# Side-chain replacements in an antibody Fv directed at a YceI family protein

The target is a YceI family protein from Flavobacteriales.

Target sequence: MKNSTLNKVLSSLALHVLFLAPICAQSLSVDAAKSNIRWEAGKVIGDPHYGSLQLAKGEITLEDNKIASGDFAIDMTTITNEDIGGEYGDKLVGHLNSDDFFSVAKFPQARLVLLSSTSFKKGKATVQAELTIKGHSESIEFVVEKKGNAFDATLNVDRSKFDVRYGSPSFFNDLGDGAIKDVFALAVHLEIQ

Starting Fv, numbered sequentially along each chain: VH: EVQLVESGGGLVQPGGSLRLSCAASGFTFSDSYMHWVRQAPGKGLEWIGEINPEKGKTNVHEKFKDRFTISVDKAKNSAYLQMNSLRAEDTAVYYCTRTDSTDPYYSGFDVWGQGTLVTVSS VL: DIQLTQSPSSLSASVGDRVTITCRASESVDMLAFYSLQWYQQKPGKAPKLLIYAADKLQSGVPSRFSGSGSGTDFTLTISSLQPEDFATYYCQQMLGQPTFGQGTKLEIK

This is the structural model for those sequences.
Amino acid sequence: MKNSTLNKVLSSLALHVLFLAPICAQSLSVDAAKSNIRWEAGKVIGDPHYGSLQLAKGEITLEDNKIASGDFAIDMTTITNEDIGGEYGDKLVGHLNSDDFFSVAKFPQARLVLLSSTSFKKGKATVQAELTIKGHSESIEFVVEKKGNAFDATLNVDRSKFDVRYGSPSFFNDLGDGAIKDVFALAVHLEIQ
Amino acid sequence: EVQLVESGGGLVQPGGSLRLSCAASGFTFSDSYMHWVRQAPGKGLEWIGEINPEKGKTNVHEKFKDRFTISVDKAKNSAYLQMNSLRAEDTAVYYCTRTDSTDPYYSGFDVWGQGTLVTVSS
Amino acid sequence: DIQLTQSPSSLSASVGDRVTITCRASESVDMLAFYSLQWYQQKPGKAPKLLIYAADKLQSGVPSRFSGSGSGTDFTLTISSLQPEDFATYYCQQMLGQPTFGQGTKLEIK
């Protein structure tokens, strides 16, 4: 009786080690159709305007009660306006698509890469990420809330760091009441498949 | 030359119907929203509604929605205002006008027709 | 609907005078990059003529003595030196949602 039992034990141990390593990291695909992004922006003085964007795709990896990584493509060609509507809502969307803002014809995707997070406590974690808009990449930090099969976050994005200059007090002086806030908000709702 | 010409105005009895026409020339018709605006004698301007000739979608003010219909004939570069169940208070000069839908910065009524008078009287 | 209130309803002035007409909106006419506020001139028996769009932009072919200003809910048309052809009725107009016009301001010769 030589090594047959030992070979089975070593094979079982190697399988358990390999099995434990993959089980500790879970990759989850986002259901883009059930997910949404709401944008909100406005002048420094006045009520904000809002609309939506769509995710093209997304993936999030969880490990040890943390977000280990994530990769999201945002379809910039899907910008809508939902408060103005009509002819002028269409003009606002056209302006946001133009080279004055996001140059959507040249840069049809924005990308969000999640790098790490704190542990989830009471369903919340602080995330470190890299956001790419208009070919410019910047580090950002935000809180994510996990609720069952969904994740919610609000990203406060400084457009001036992405060379989005129109009406920006970071690029132009003496704008007066015409100044548009550099910080705009993205309210993100993600559903997992 | 950029031009809008209204026609079809006249005298009509209360409860009657009338169709106004607006012929466009000198610009690309599908690059505009077409609008109807009226002005009662001695009164201000009142917007009636709009149509996008390319998409065919209309937007008519709630005041007129049950009686007035806007349409286009792209082959004739023409917009139409169908007015039904006319009342004395519908007596006005009716203008067609446009906006340039391709200009993200420009959105005034930059071209107007001469107007056509509609009189609703017994 | 956004209501527009013009002030004054009428005024008398002389050739060469500086004239201001105001327009107040019941809500902001802001569309992020622009204000949707236009000014028109109308002479008796004629169609309106666009003077100013987007609050402060001069329409092509309009004399530079006409100017627009304002933001939010409060807007002004200024004629810096009245000419004989400027005696007319003036209307403000917004297009944020369904278009509406102010009630008009009649400018008469003194």

All structures and effects on binding described here come from computational prediction, not from laboratory measurement.

## 1. VL L32I

VL L32I: a worse binder, by prediction. In the reference, which is the starting Fv, this CDR-L1 leucine lies against target Gly42, Leu92 and Ile180, and its backbone hydrogen-bonds to target Lys43. The isoleucine variant cannot be placed reliably on the target. Because the two side chains are isomers, the site probably depends on shape as well as hydrophobicity.

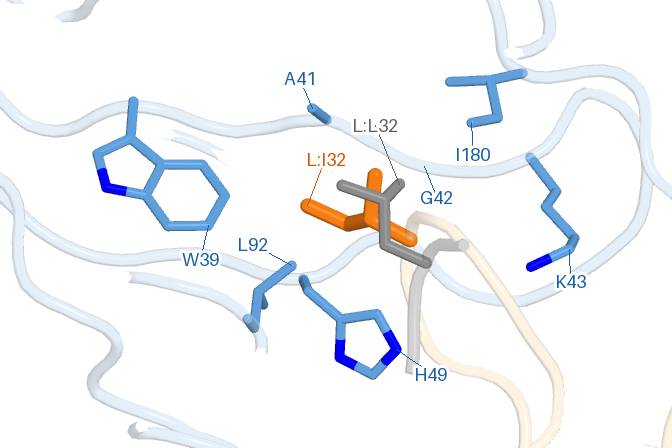
VL L32I near target Gly42, Lys43, Leu92 and Ile180, with the old side chain gray, the new one orange and target residues blue. Dashes in these pictures mark polar contacts in a single prediction; the text counts only contacts that most of the models share.

## 2. VH Y33V + VL L32P

If VH Y33V + VL L32P goes ahead, the reference is predicted to remain the better binder. Valine shortens the CDR-H1 side chain that meets target Glu87. Proline removes the leucine's hydrophobic reach and backbone NH, and constrains CDR-L1. No dependable complex emerges, and the two effects cannot be separated, although design 1 already shows VL position 32 to be sensitive.

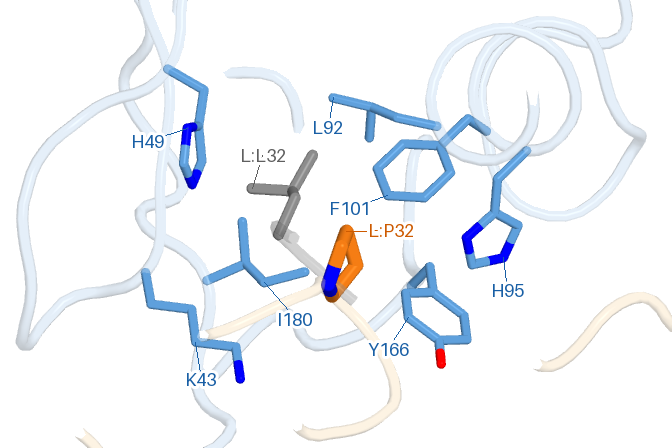
VL L32P with target Lys43, His49, Leu92 and Ile180.

## 3. VH D100L + D103L + S107K

Applied to the reference, VH D100L + D103L + S107K is predicted to disfavor binding. In CDR-H3, both aspartates form backbone hydrogen bonds with target Lys91, and the serine forms one with target Tyr88. The variant's position is uncertain. Removing two negative charges and adding a positive one may make the loop less compatible with Lys91.

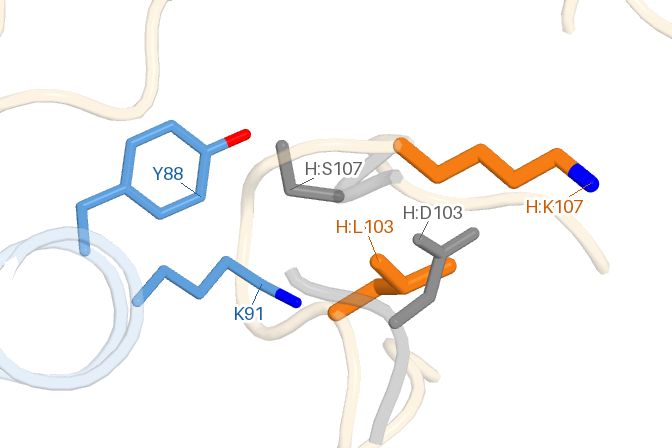
VH D103L and S107K laid onto the earlier design's pose, beside target Tyr88 and Lys91.

## 4. VH P104K

VH P104K: a worse binder in the model. This CDR-H3 proline has no persistent target contact, yet the lysine variant lacks a well-defined binding mode. Contacts do not explain the result; proline may help hold the loop in shape.

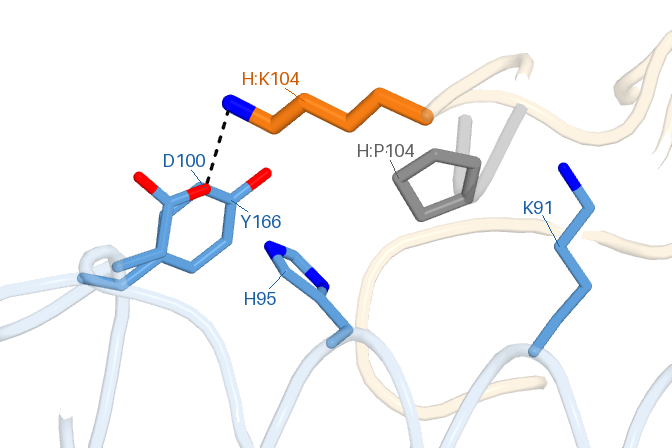
VH P104K with target Lys91, His95, Asp100 and Tyr166.

## 5. VH S107W

If VH S107W goes ahead, the reference is expected to be roughly matched as a binder. Tryptophan exchanges the serine's backbone hydrogen bond with target Tyr88 for packing against the helical residues Tyr88, Lys91 and His95. VH Pro104 also reaches target Gly94 and His95. However, VL Asp30 loses its backbone hydrogen bond with target His49, and framework VL Ser71 separates from target Asp177. Gains and losses appear to cancel, and the replacement is not kept.

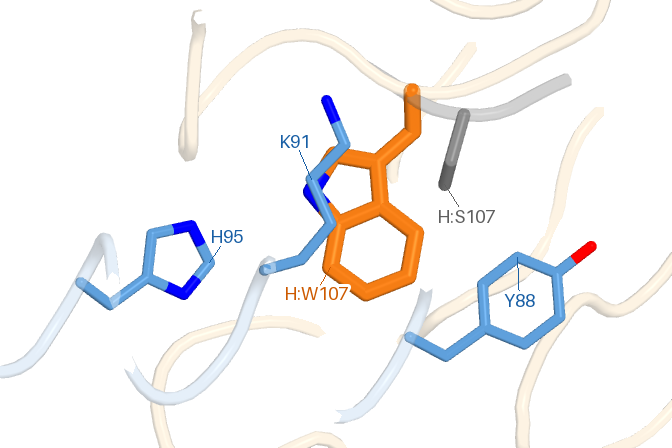
VH S107W with target Tyr88, Lys91 and His95.

## 6. VL M95R

Applied to the reference, VL M95R disfavors predicted binding. The CDR-L3 methionine rests against target Tyr88, a good aromatic partner for a flexible, nonpolar side chain. With arginine, the model finds no trustworthy arrangement. A charged group may be costly to bury here.

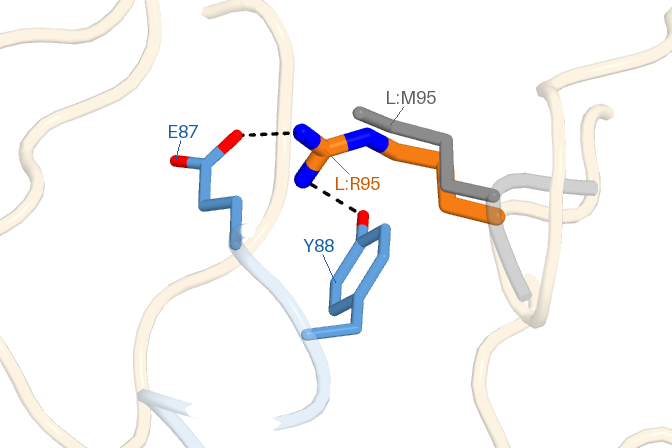
VL M95R with target Glu87 and Tyr88.

## 7. VL A33F + Y35N + S36R

VL A33F + Y35N + S36R: a predicted worse binder. In the reference, these CDR-L1 positions touch target Tyr166, Lys43 and Tyr88, respectively. The replacements enlarge two small side chains and remove the ring beside Lys43, and the complex becomes poorly defined. Crowding and lost packing are both plausible, but no replacement is isolated.

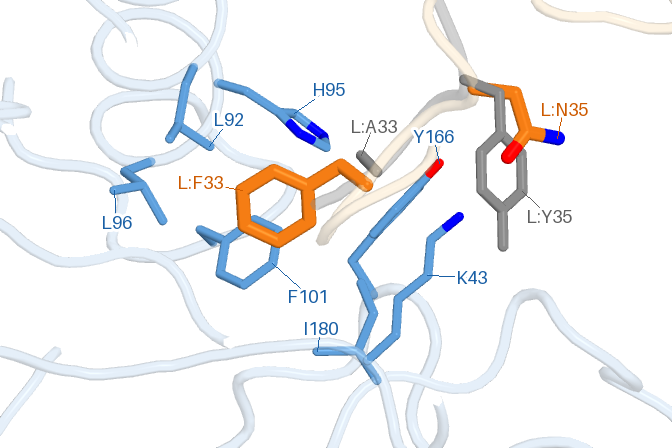
VL A33F and Y35N with target Lys43, Leu92, His95 and Tyr166.

## 8. VL D30Y + A33W + Y35E

If VL D30Y + A33W + Y35E goes ahead, the reference is expected to stay the better binder. VL Asp30 of CDR-L1 forms a salt bridge with target Lys43 and hydrogen-bonds to His49 on a target strand. Tyrosine lacks that charge, tryptophan adds bulk where alanine meets target Tyr166, and glutamate replaces the ring next to Lys43. The variant has no reliable placement, so the contribution of each remains unknown.

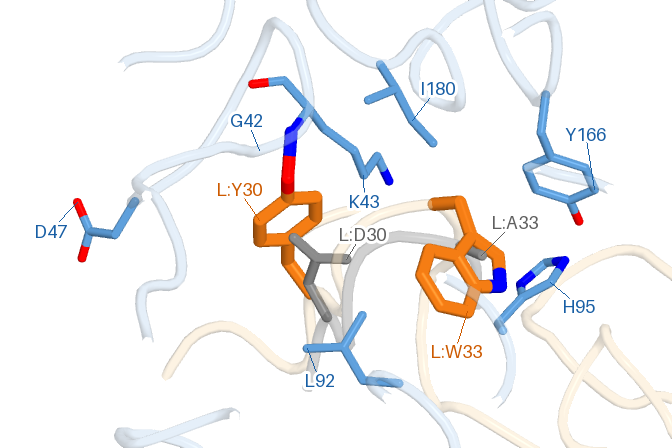
VL A33W and D30Y with target Gly42, Lys43, Tyr166 and Ile180.

## 9. VL D30Y + M95G

Applied to the reference, VL D30Y + M95G is computed to disfavor binding. The pair removes both the carboxylate that engages target Lys43 and the side chain that covers target Tyr88. Either loss could account for the unresolved binding mode.

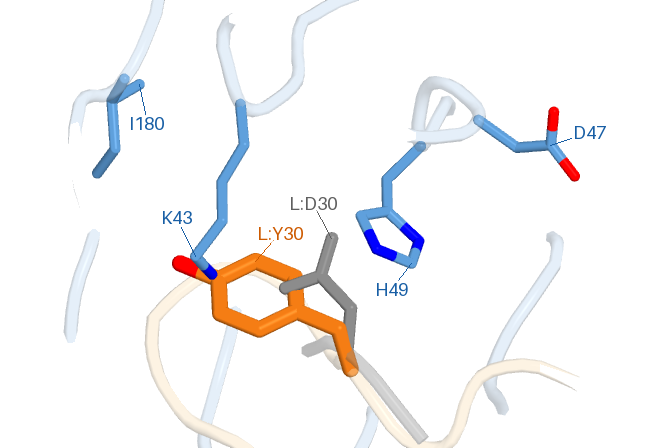
VL D30Y laid onto the earlier design's pose, beside target Lys43, Asp47 and His49.

## 10. VH Y105K + VL L96I + G97H

VH Y105K + VL L96I + G97H: a predicted better binder. Neither VH Tyr105 nor VL Gly97 holds a lasting target contact in the reference. The new CDR-H3 lysine lies along target His95 and Tyr166 and forms a salt bridge with target Asp100, using both its hydrocarbon stem and its charged tip. In CDR-L3, histidine hydrogen-bonds to the backbone of target Ile84, while isoleucine preserves the leucine's contact with that residue. VH Pro104 also meets target His95.

The added interactions plausibly explain the gain, though credit cannot be divided. This design becomes the reference.

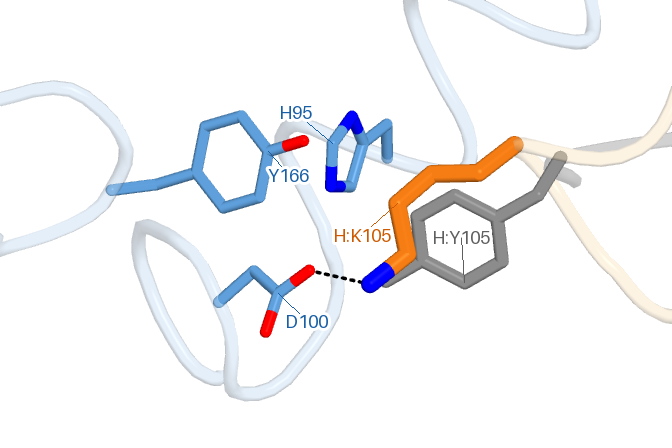
VH Y105K with target His95, Asp100 and Tyr166.

## 11. VH Y33W

If VH Y33W goes ahead, the reference is predicted to be outperformed. Tryptophan keeps the contact with target Glu87 but gives up the hydrogen bond that tyrosine now makes to target Asp90. VH Thr99 stops packing against Glu87, while VL Leu32 gains a backbone hydrogen bond with target His49. The local contacts do not explain the gain, which may reflect a small adjustment across the interface. The replacement is carried forward.

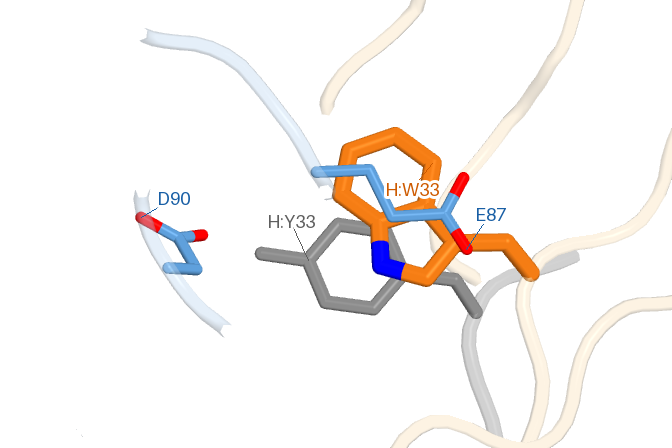
VH Y33W with target Glu87 and Asp90.

## 12. VL D30L + M95R

Applied to the reference, VL D30L + M95R is predicted to disfavor binding strongly. Leucine can reproduce neither the aspartate's salt bridge with target Lys43 nor its side-chain hydrogen bond to target His49. Arginine again replaces the methionine at target Tyr88, and the variant cannot be positioned with confidence. Since M95R alone is unfavorable in design 6, the share due to D30L is unclear.

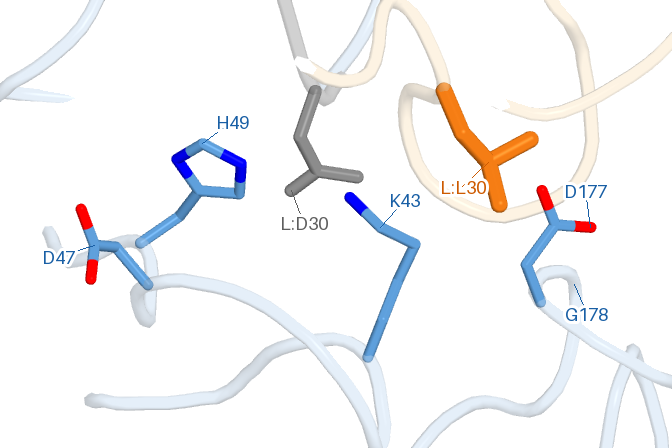
VL D30L with target Lys43, Asp47, His49 and Asp177.

## 13. VH S107T + VL I96F

VH S107T + VL I96F: a much worse binder, by prediction. Threonine loses the contact that serine makes with target Tyr88. Phenylalanine presses against target His49 and Ile84, whereas isoleucine only grazes Ile84, Gly85 and Tyr88 in the current reference. Meanwhile, VL Asp30 loses packing and a hydrogen bond with His49, and VH Lys105 leaves target Tyr166. The larger ring may disturb VL Asp30 at His49, although threonine could also contribute.

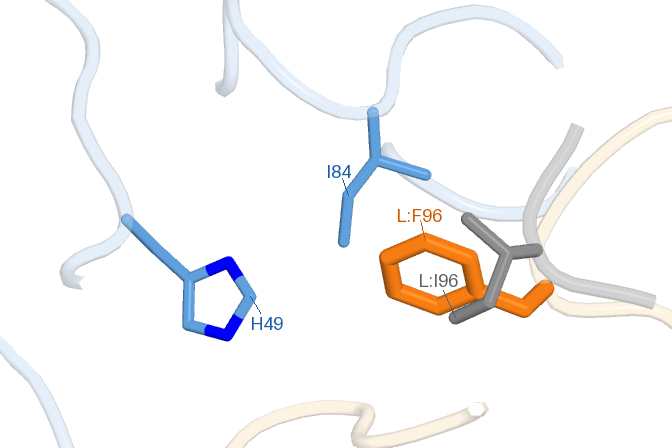
VL I96F with target His49 and Ile84.

## 14. VH W33Q + K57N

If VH W33Q + K57N goes ahead, the reference is expected to be surpassed. Glutamine only brushes target Glu87, while the CDR-H2 asparagine hydrogen-bonds to it, replacing a lysine that scarcely reaches target Gly86. VH His35 and Thr99 lose their hydrogen bonds to Glu87. VH Glu50, however, is no longer close to that like charge, and instead packs against and hydrogen-bonds to target Tyr88. VL Tyr35 gains a hydrogen bond to the backbone of target Asp177.

Relief of repulsion between the glutamates is a plausible benefit of the pair. Both replacements enter the reference.

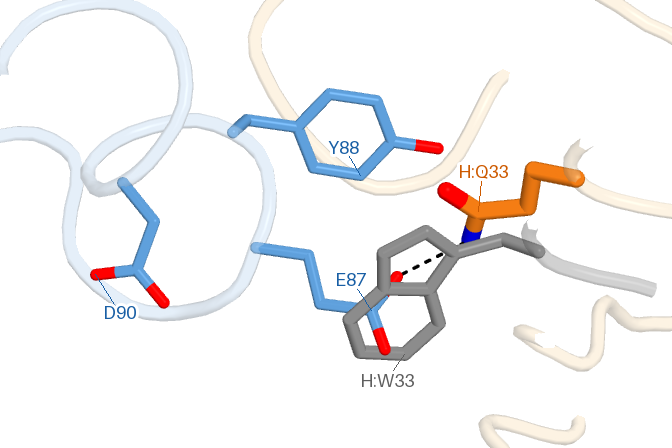
VH W33Q with target Glu87, Tyr88 and Asp90.

## 15. VH N52D + K55H + VL Y35E

Applied to the reference, VH N52D + K55H + VL Y35E strongly disfavors computed binding. The CDR-H2 replacements lose faint contacts with target Glu87 and Asp90, and make the loop more negative near these acidic residues. VL Glu35 forms a salt bridge with target Lys43, but forfeits the tyrosine's packing there and its hydrogen bond to target Asp177.

VH Gln33 and His35 re-engage Glu87, but VH Asn57 releases it, and VH Glu50 leaves target Tyr88 and again lies near Glu87. The new salt bridge apparently cannot offset these changes.

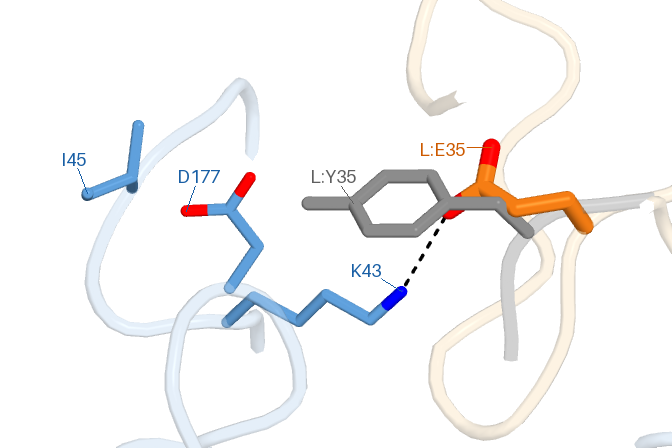
VL Y35E with target Lys43, Ile45 and Asp177.

## 16. VH S101N + P104E + VL M95F

VH S101N + P104E + VL M95F: a predicted worse binder. In CDR-H3, asparagine adds only marginal contact with target Glu87 and Lys91, and glutamate meets target Ser98 where proline meets His95. Phenylalanine retains the methionine's contact with target Tyr88.

The Fv shifts on the target. VH Gln33 and Thr99 engage Glu87, but the hydrogen bonds of VH Asn57 to Glu87 and VH Glu50 to Tyr88 disappear, and the two glutamates are close again. Loss of the proline may contribute, consistent with design 4. The reference is unchanged.

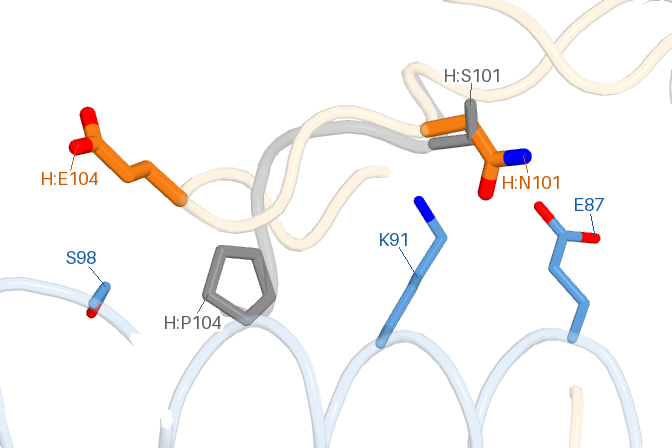
VH P104E and S101N near target Glu87, Lys91 and Ser98, with the old binder laid onto the new pose.

## What the predictions favor

Design 14 is the best overall, carrying VH Y33Q + K57N + Y105K and VL L96I + G97H. It is predicted to bind far better than the starting Fv, with moderate confidence in the modelled interface.

Final sequence: VH: EVQLVESGGGLVQPGGSLRLSCAASGFTFSDSQMHWVRQAPGKGLEWIGEINPEKGNTNVHEKFKDRFTISVDKAKNSAYLQMNSLRAEDTAVYYCTRTDSTDPKYSGFDVWGQGTLVTVSS VL: DIQLTQSPSSLSASVGDRVTITCRASESVDMLAFYSLQWYQQKPGKAPKLLIYAADKLQSGVPSRFSGSGSGTDFTLTISSLQPEDFATYYCQQMIHQPTFGQGTKLEIK

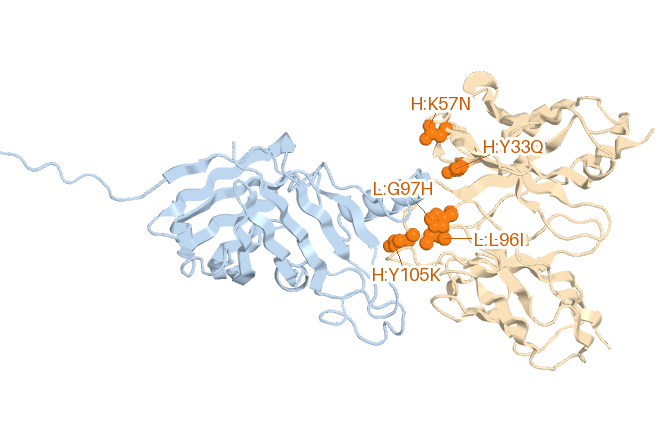
The final complex, with the target pale blue, the binder pale orange and side chains that differ from the start as orange spheres.

The predictions favor keeping CDR-L1 intact. VL Asp30 supplies a carboxylate for target Lys43 and His49, and VL Leu32 fits against target Gly42, His49, Leu92 and Ile180. A small VL Ala33 meets target Tyr166, and the aromatic VL Tyr35 spans target Lys43 and Asp177, assisted at the latter by VL Ser71. Only the leucine's importance is tested in isolation.

Along the target's helical face, the model prefers VL Met95 against Tyr88, a neutral hydrogen-bond donor such as VH Asn57 at Glu87, and VH Glu50 directed toward Tyr88. VH Pro104 and Lys105 cover target His95, with the lysine's charge reaching target Asp100. VL Ile96 and His97 serve target Ile84.

Changes to avoid are isoleucine at VL 32, arginine at VL 95 and loss of the proline at VH 104. Combinations that remove VL Asp30, enlarge VL 33, put phenylalanine at VL 96 or bring negative charge toward target Glu87 also fare poorly. Added packing or a new salt bridge brings no predicted gain in the designs where established contacts are lost in exchange for it.